Nanobody substitutions at a helical site on Parachela profilin

A lone lysine supplied the only charged side chain at this site on the target, the actin-binding protein profilin from Parachela. Around it lay hydrophobic and uncharged polar residues, mostly on helices. The binder was a nanobody, numbered here sequentially along its chain. All structures were computed, and each reported effect rests on a model's assessment of the interface, not on measurement.

Target sequence: MSWQDYVNNNLLGTGTCTGAAIAGHDGNIWAEGGDIAGRVTQAELTKISNAFNDPSGFQADGVRIGGDRYIYLTSDGTVMRIKKGAGGAIIVKTGQAIILATYNDTIQPGQCSVVVEKLGDYLKSVGY

Starting nanobody: EVQLVESGGGLVQAGGSLRLSCVASGIDIEDDILAWYRQPPGNERDWVATIADKYLAYADSVKGRFTVSRDNAKNTLYLQMNSLEPEDTATYYCWDFLTNIWGQGTLVTVSS

Predicted complex (target, then binder):
Amino acid sequence: MSWQDYVNNNLLGTGTCTGAAIAGHDGNIWAEGGDIAGRVTQAELTKISNAFNDPSGFQADGVRIGGDRYIYLTSDGTVMRIKKGAGGAIIVKTGQAIILATYNDTIQPGQCSVVVEKLGDYLKSVGY
Amino acid sequence: EVQLVESGGGLVQAGGSLRLSCVASGIDIEDDILAWYRQPPGNERDWVATIADKYLAYADSVKGRFTVSRDNAKNTLYLQMNSLEPEDTATYYCWDFLTNIWGQGTLVTVSS
Repeated sequence: MSWQDYVNNNLLGTGTCTGAAIAGHDGNIWAEGGDIAGRVTQAELTKISNAFNDPSGFQADGVRIGGDRYIYLTSDGTVMRIKKGAGGAIIVKTGQAIILATYNDTIQPGQCSVVVEKLGDYLKSVGY
Repeated sequence: EVQLVESGGGLVQAGGSLRLSCVASGIDIEDDILAWYRQPPGNERDWVATIADKYLAYADSVKGRFTVSRDNAKNTLYLQMNSLEPEDTATYYCWDFLTNIWGQGTLVTVSS
């Protein structure tokens, strides 16, 4: 399985995510797809990775993905939840990776979250 | 070893109904993510429906006509297909998120 296969099949292919990216903790993008492909940046992903330790900047200024501003809701050190209107994003941080998935107003946050968290759990179990 | 076996396909007239089954072995489907896809003749495989925990998702083309469900005691995934149209003609596959394994497929032919 390639990183692009995970984005294409396990995120976008489930019908629960409209955009997706998998990156290292340094923000280097390993794969991307859907409505954020070519738009999400290493700088944005690095800030997201670091914010799991200290989300105070996101609480004040929001979260940028592809230049779009999302409102920070919560994080628990491994799962971060952010909103843009009726849509939003779920981010999971693993030992080596960040999994980012976006969803729109046709998708409930829980539909996206279950999928992203399951992929995150799997990656942790195989050393990522 | 993990296997997925689809059944229930066949020939049906437009407006009719079919129920597809996908029996899983080697895995427990209760907390799994599972999906139905279909491949129309001469075309790419398209997503149809996903069941993830208590959440269900459907492709726009089947919403309101198809229902995905599972029976954990029988370790079986179902796709109830109502109001079938000729455009629903395809080989239907079930797919397991955890193992990335596909079944061999079951052919559905909808005649006008």

The lysine, Lys118, shared a helix with the target's Gln111, Val114, Val115, Leu119 and Tyr122. The rest of the site came from near the start of the target chain, notably Met1, Asn9, Asn10 and the stretch from Gly13 to Thr16. The nanobody met this surface with its three variable loops (CDR1, CDR2 and CDR3) and with framework residues Tyr37 and Trp47. Each step altered the best design so far, called the reference, and was compared with it.

Step 1. A57H replaced a CDR2 alanine that only grazed the target's Thr14, Gly15, Thr16 and Gln111. The substitution was predicted to be harmful and was dropped. His57 hydrogen-bonded to the backbone of Gly15 and packed against Gly15, Thr16 and Gln111, so the added contacts did not explain the loss. Fitting a polar ring into this spot may have cost more than it returned.

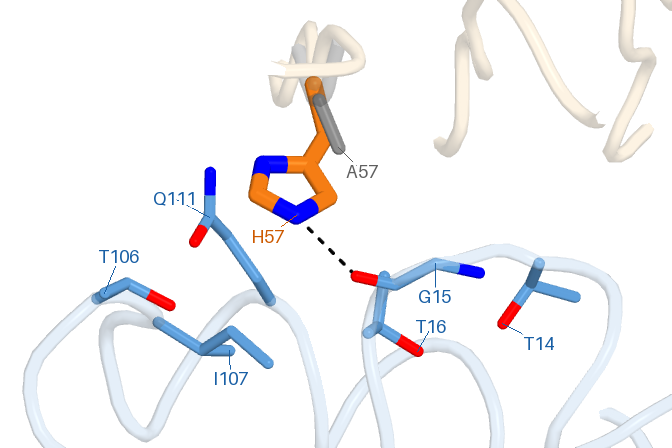
A57H near the target's Thr14, Gly15, Thr16 and Gln111, with the old side chain in gray, the new one in orange and target residues in blue. Only one of the repeated predictions is pictured each time, with dashes for its possible hydrogen bonds; the text follows the consensus of the predictions, so the two can differ.

Step 2. T50Y changed a CDR2 threonine that lay against the target's Thr14 and hydrogen-bonded to its backbone. The prediction was that this would be very harmful, and Thr50 stayed. The variant could not be placed on the target with confidence. A tyrosine ring probably needed more room than was available, and its hydroxyl would lie too far out to make the same bond.

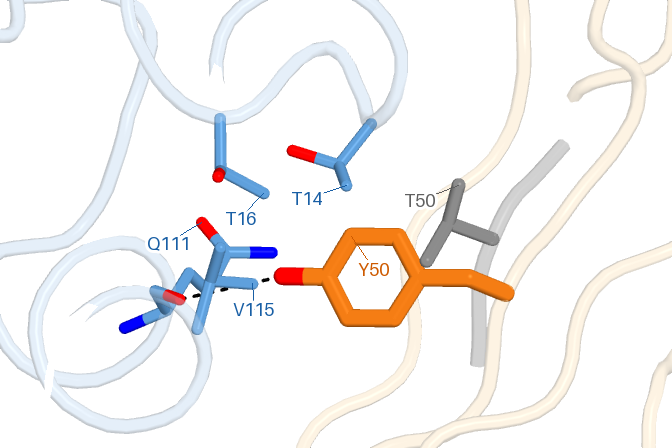
T50Y with the target's Thr14, Thr16, Gln111 and Val115.

Step 3. I33T altered a CDR1 isoleucine that rested on the target's Val114, Val115 and Lys118. It was predicted to be severely harmful and was discarded. No reliable binding arrangement emerged. Threonine is branched like isoleucine but shorter and more polar, so it probably made a poor cover for the valines and the hydrocarbon stem of the lysine.

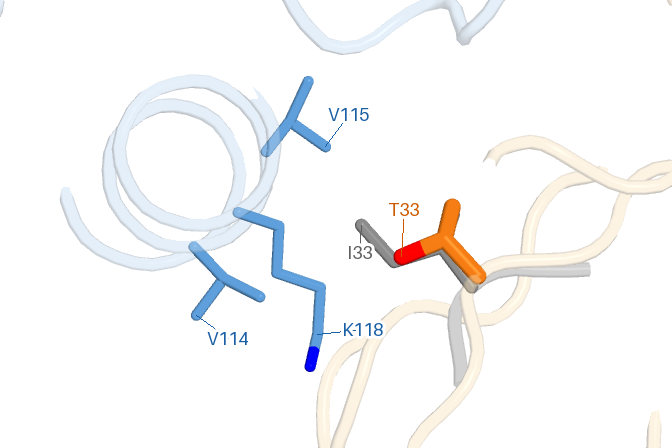
The I33T substitution beside the target's Val114, Val115 and Lys118.

Step 4. L98T exchanged a CDR3 leucine that packed against the target's Lys118. This was predicted to be helpful, and the variant became the reference. Thr98 only brushed the lysine, and elsewhere the binder's Thr50 stopped packing on Thr14. Lost contacts offered no obvious explanation for a gain, but a smaller, more polar side chain may have sat more comfortably beside the charged lysine.

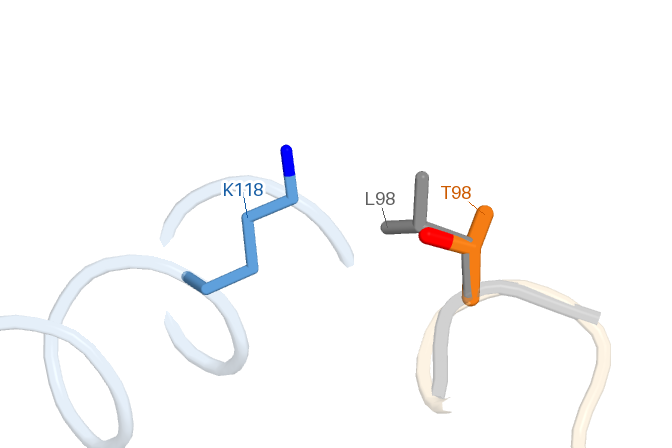
L98T next to the target's Lys118.

Step 5. K54D+Y55F changed neighbors in CDR2. Lys54 had no consistent contact with the target, while Tyr55 lay against Gly110, Gln111 and Val114. Together the substitutions were predicted to be helpful, and both were carried forward. Asp54 packed on Val114, and Phe55 on Thr16, Gln111 and Val114. Elsewhere in the binder, Tyr37 gained packing on Gly13 and Asn100 gained packing and a hydrogen bond with Asn9, while Asp53 left Val114 and Leu56 lost its backbone bond to Gln111. Removing the hydroxyl may have let the ring settle toward Thr16, but the credit could not be divided between the substitutions.

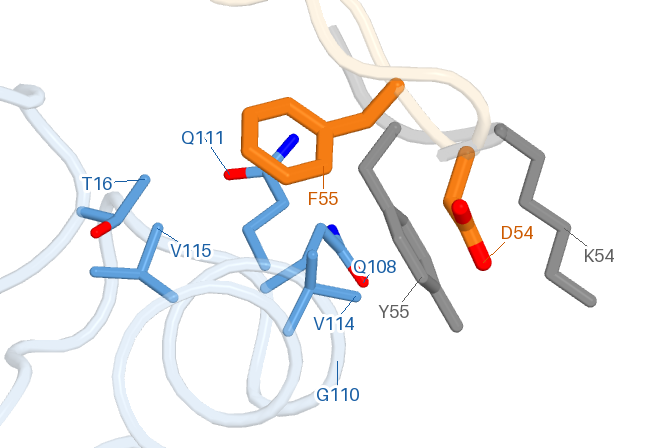
K54D+Y55F with the target's Thr16, Gly110, Gln111 and Val114.

Step 6. L56M+N100Q paired changes in CDR2 and CDR3. Leu56 had slight contact with the target's Gln111, and Asn100 packed on Met1 and Asn9 and hydrogen-bonded to Asn9 and Asn10. The pair was predicted to be very harmful, so neither was kept. Met56 made no lasting contact. Gln100 retained Met1 and the bond to Asn10 and reached Tyr6, but lost Asn9. Contacts also shifted around the binder's Trp47, Thr50, Asp54 and Trp95. The longer amide may have disturbed the fit, although the methionine could have contributed.

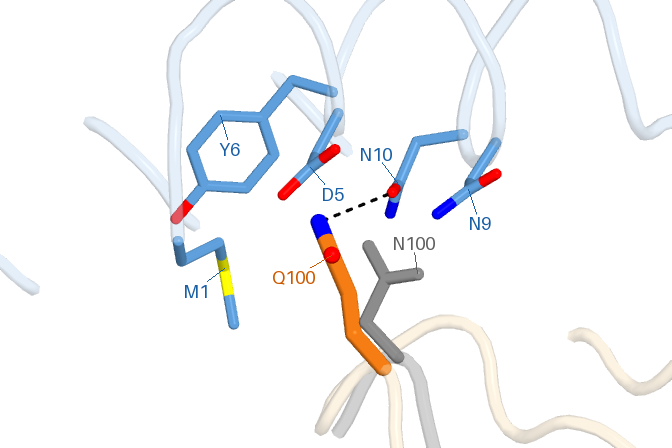
The N100Q substitution among the target's Met1, Tyr6, Asn9 and Asn10.

Step 7. T98W put tryptophan in place of the CDR3 threonine that skimmed the target's Lys118. A strongly harmful effect was predicted, and the reference kept Thr98. Trp98 packed on Tyr122 instead of the lysine. Contact between aromatic rings is often favorable, but here the bulk may have been hard to accommodate, in keeping with the earlier preference for threonine over leucine.

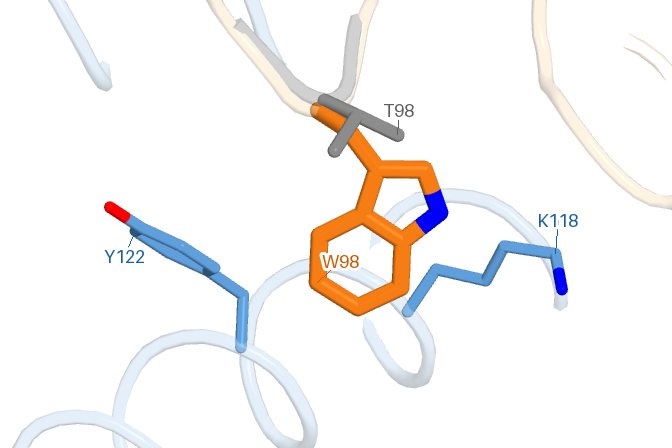
T98W with the target's Lys118 and Tyr122.

Step 8. F97N replaced a CDR3 phenylalanine that packed against the target's Asn10, Thr14, Val115, Lys118 and Leu119 and bonded to Asn10 through its own backbone. This substitution was predicted to be highly harmful and was rejected. The model found no convincing complex. The ring had bridged the two parts of the site, and a small polar amide probably could not fill that largely hydrophobic space.

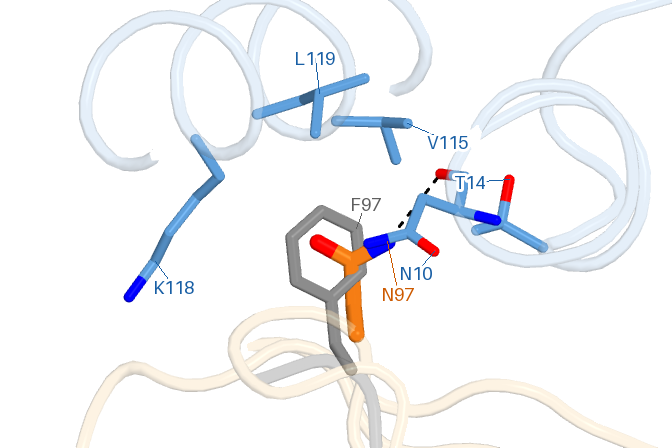
F97N amid the target's Asn10, Thr14, Val115, Lys118 and Leu119.

Step 9. I33S+F55Y changed the CDR1 isoleucine, then on the target's Val115 and Lys118, and restored tyrosine in place of the CDR2 phenylalanine on Thr16, Gln111 and Val114. The combination was predicted to be very harmful and was set aside. Its placement on the target was too uncertain to read contacts from. Serine was the likelier cause, since threonine at position 33 had done the same alone and earlier designs had docked with Tyr55, but this step did not separate the two.

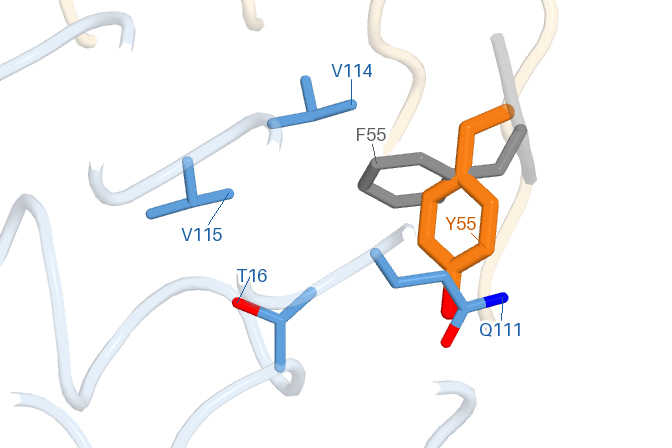
F55Y, with the variant laid onto the earlier design's pose, near the target's Thr16, Gln111, Val114 and Val115.

Step 10. D31G removed the side chain of a CDR1 aspartate whose backbone hydrogen-bonded to the target's Lys118. The change was predicted to be harmless but no improvement, so the reference stood. Gly31 made the same bond. A main-chain interaction can survive the loss of a side chain, and the aspartate's negative charge apparently added little despite the nearby lysine.

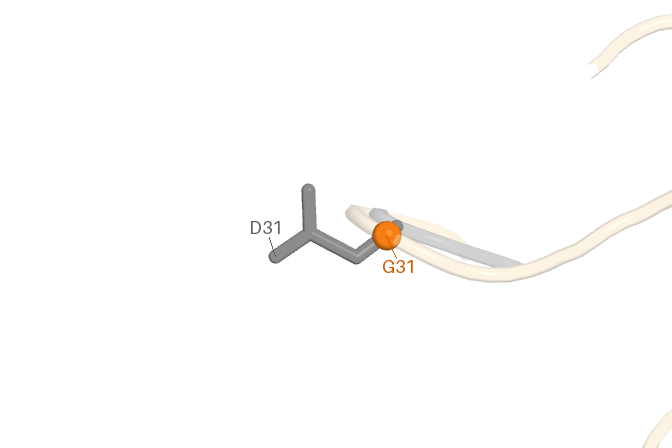
D31G, with no target residue close enough to be drawn.

Step 11. D28T altered another CDR1 aspartate, one with no regular target contact. The prediction was for a harmless, essentially neutral change, and it was not adopted. Thr28 likewise stayed clear of the target, which probably explained why removing the charge mattered so little.

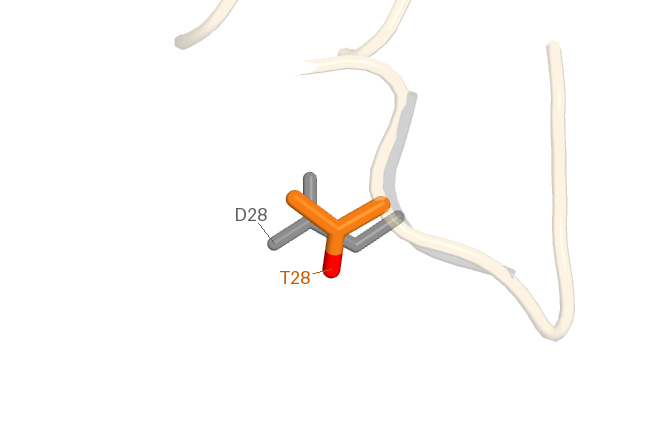
The D28T substitution, with no target residue near enough to show.

Step 12. L56A shortened the CDR2 leucine that grazed the target's Gln111. It was predicted to be helpful, and this design took over as the reference. Ala56 touched Gln111 just as lightly, while the binder's Asp54 stopped packing on Val114 and Asn100 stopped packing on Asn9. The contacts did not account for the gain. Perhaps trimming a side chain that did little at the interface let the loop sit more easily.

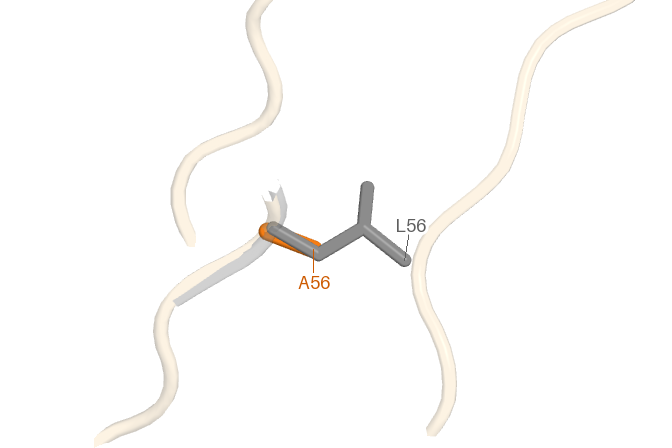
L56A, with no target residue within drawing range.

Step 13. T98W was tried again, now with Ala56 present and with the binder's Thr98 lightly touching the target's Lys118 and Tyr122. It was predicted to be harmful, though less so than in step 7, and was not retained. Trp98 again packed on Tyr122, and its neighbor Phe97 lost contact with Val115. This suggested that the large ring gained its own contact at the expense of the loop's fit.

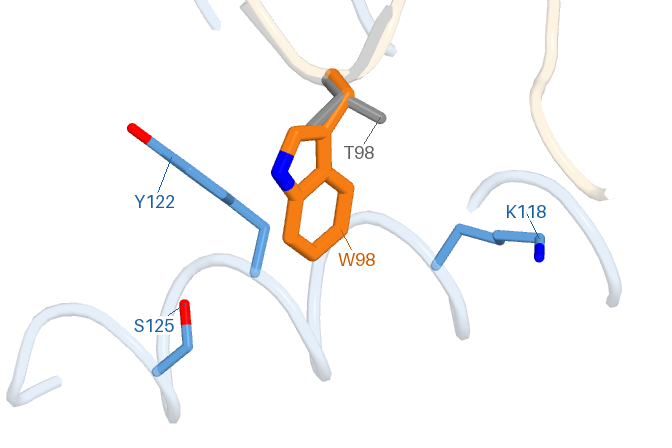
T98W alongside the target's Lys118, Tyr122 and Ser125.

Step 14. F55T replaced the CDR2 ring that lay on the target's Thr16, Gln111 and Val114. The predicted effect was very harmful, and Phe55 remained. Thr55 hydrogen-bonded to Gln111 but did not reproduce the ring's packing, and the binder's Tyr37 no longer packed on Gly13. A polar bond seemed a poor trade for a broad nonpolar surface.

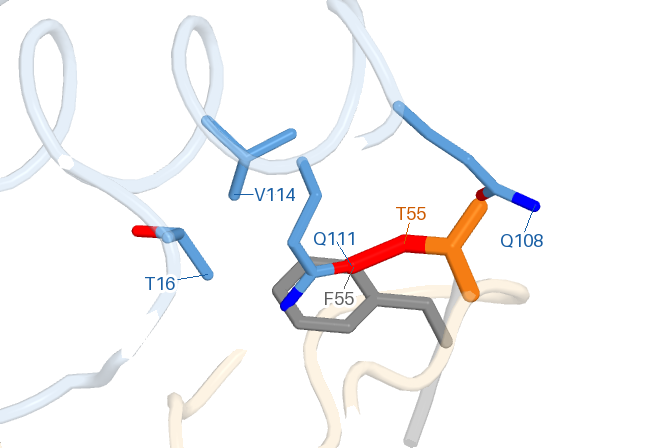
F55T with the target's Thr16, Gln111 and Val114.

Step 15. F55V+A56L exchanged the same phenylalanine, on the target's Thr16, Gln111 and Val114, and put leucine back in place of the alanine that brushed Gln111. Jointly they were predicted to be strongly harmful, and both were dropped. Val55 kept Gln111 and Val114 but missed Thr16, and Leu56 made a backbone bond to Gln111. The binder's Ala52 gained Val114, but Tyr37 lost its packing on Gly13, Phe97 lost Val115 and Asn100 lost its bond to Asn10. Valine was probably too short, though undoing the helpful L56A may also have cost something.

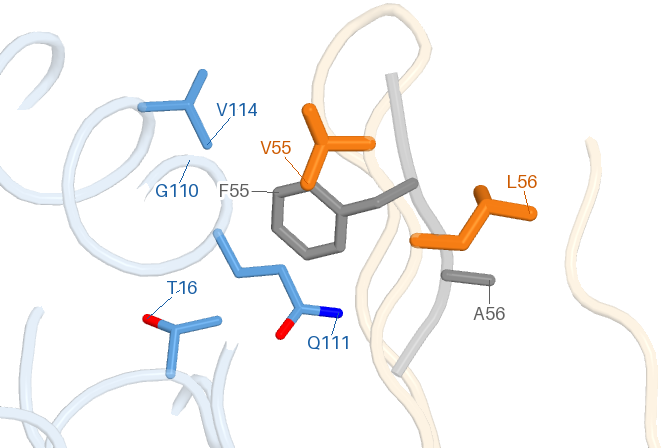
F55V+A56L near the target's Thr16, Gly110, Gln111 and Val114.

Step 16. F55Y+T98L returned two binder positions to their starting residues. Phe55 had packed on the target's Thr16, Gln111 and Val114, and Thr98 had skimmed Lys118 and Tyr122. The double reversal was predicted to be very harmful and was discarded. Tyr55 lay on Gly110, Gln111 and Val114, away from Thr16, and Leu98 packed on Lys118. The binder's Asp53 regained Val114, while Tyr37 lost its packing on Gly13 and Asn100 its bonds to Asn9 and Asn10. The interface seemed to drift back toward its starting arrangement, with neither substitution separately to blame.

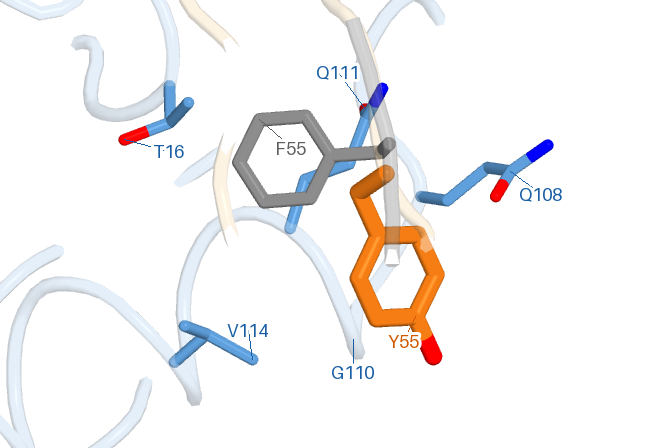
The F55Y substitution with the target's Thr16, Gly110, Gln111 and Val114.

Step 17. F55L swapped the CDR2 ring on the target's Thr16, Gln111 and Val114 for a branched hydrophobic chain. It too was predicted to be highly harmful, leaving the reference unchanged. Leu55 packed on Gly110 and Gln111. The binder's Ile33 and Ala52 picked up Val114 and Ala56 made a backbone bond to Gln111, but Tyr37's packing on Gly13 and Asn100's bond to Asn9 disappeared. Hydrophobicity alone appeared insufficient without the ring's flat shape and reach.

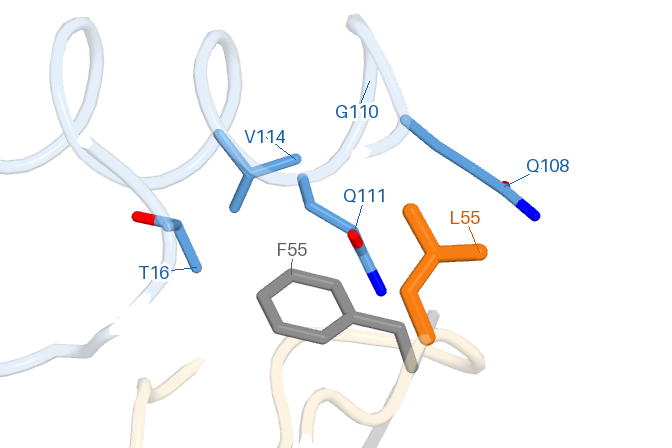
F55L beside the target's Thr16, Gly110, Gln111 and Val114.

Step 18. F55P introduced proline where the binder's phenylalanine covered the target's Thr16, Gln111 and Val114. A severely harmful effect was predicted, and the proline was not kept. Pro55 made only a backbone hydrogen bond to Gln111. Its compact ring probably could not span the same surface, and it may also have constrained the loop.

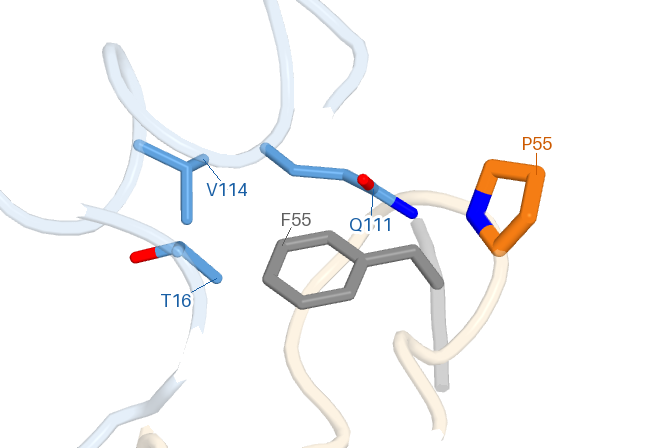
F55P with the target's Thr16, Gln111 and Val114.

Step 19. F97L placed leucine at the CDR3 position that packed on the target's Asn10, Thr14, Val115, Lys118 and Leu119 and bonded to Asn10 through its backbone. This was predicted to be very harmful, and Phe97 stayed. As with asparagine, no trustworthy complex was obtained. Since both a polar and a hydrophobic replacement had this effect, the size and shape of the aromatic ring probably mattered.

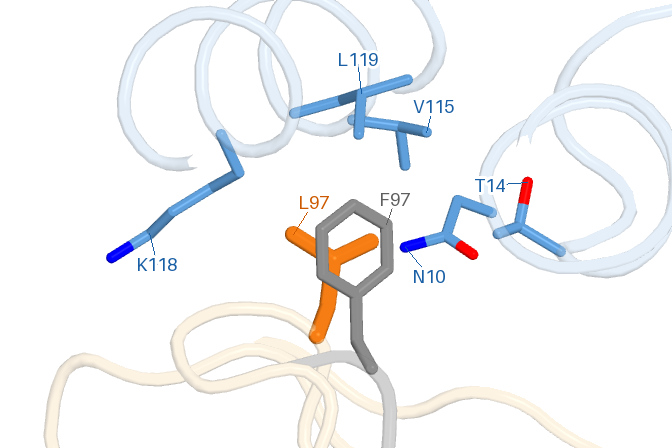
F97L among the target's Asn10, Thr14, Val115, Lys118 and Leu119.

The best design overall was the reference from step 12, carrying K54D+Y55F+L56A+L98T. Its interface was modelled with confidence and predicted to be far better than that of the starting nanobody.

Final nanobody: EVQLVESGGGLVQAGGSLRLSCVASGIDIEDDILAWYRQPPGNERDWVATIADDFAAYADSVKGRFTVSRDNAKNTLYLQMNSLEPEDTATYYCWDFTTNIWGQGTLVTVSS

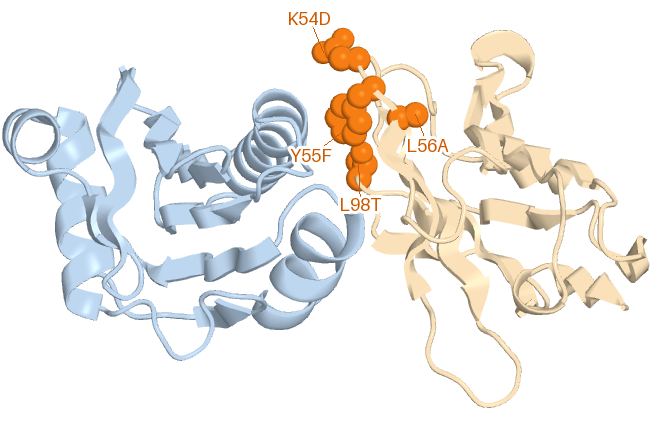
The whole final complex, with the target in pale blue, the binder in pale orange and the side chains that differ from the start as orange spheres.

The predictions favored a binder that covered this target's nonpolar patches with well-fitted hydrophobic side chains. Phenylalanine was preferred at binder position 97, between the target's Asn10 and Thr14 on one side and Val115, Lys118 and Leu119 on the other. It was also preferred at position 55, where it alone among the residues tried packed on Thr16 as well as Gln111 and Val114. Isoleucine suited position 33, against Val115 and Lys118.

Around this core, the favored design had short polar residues at binder positions 50 and 100, with Thr50 bonding to the target's Thr14 backbone and Asn100 to Asn9 and Asn10, though Asn100 was changed only as part of a pair. The binder's Tyr37, Trp47 and Trp95 lined the region from Asn9 to Gly15 but were never varied, and Asp54 was never tested alone. At the margins the predictions favored small side chains, alanine at 56 and 57 and threonine at 98, and were indifferent to losing the aspartate at 28 or 31. They argued against shrinking either phenylalanine, placing a small polar residue at 33, or adding bulk at 50, 57 or 98, even where a larger side chain made new contacts.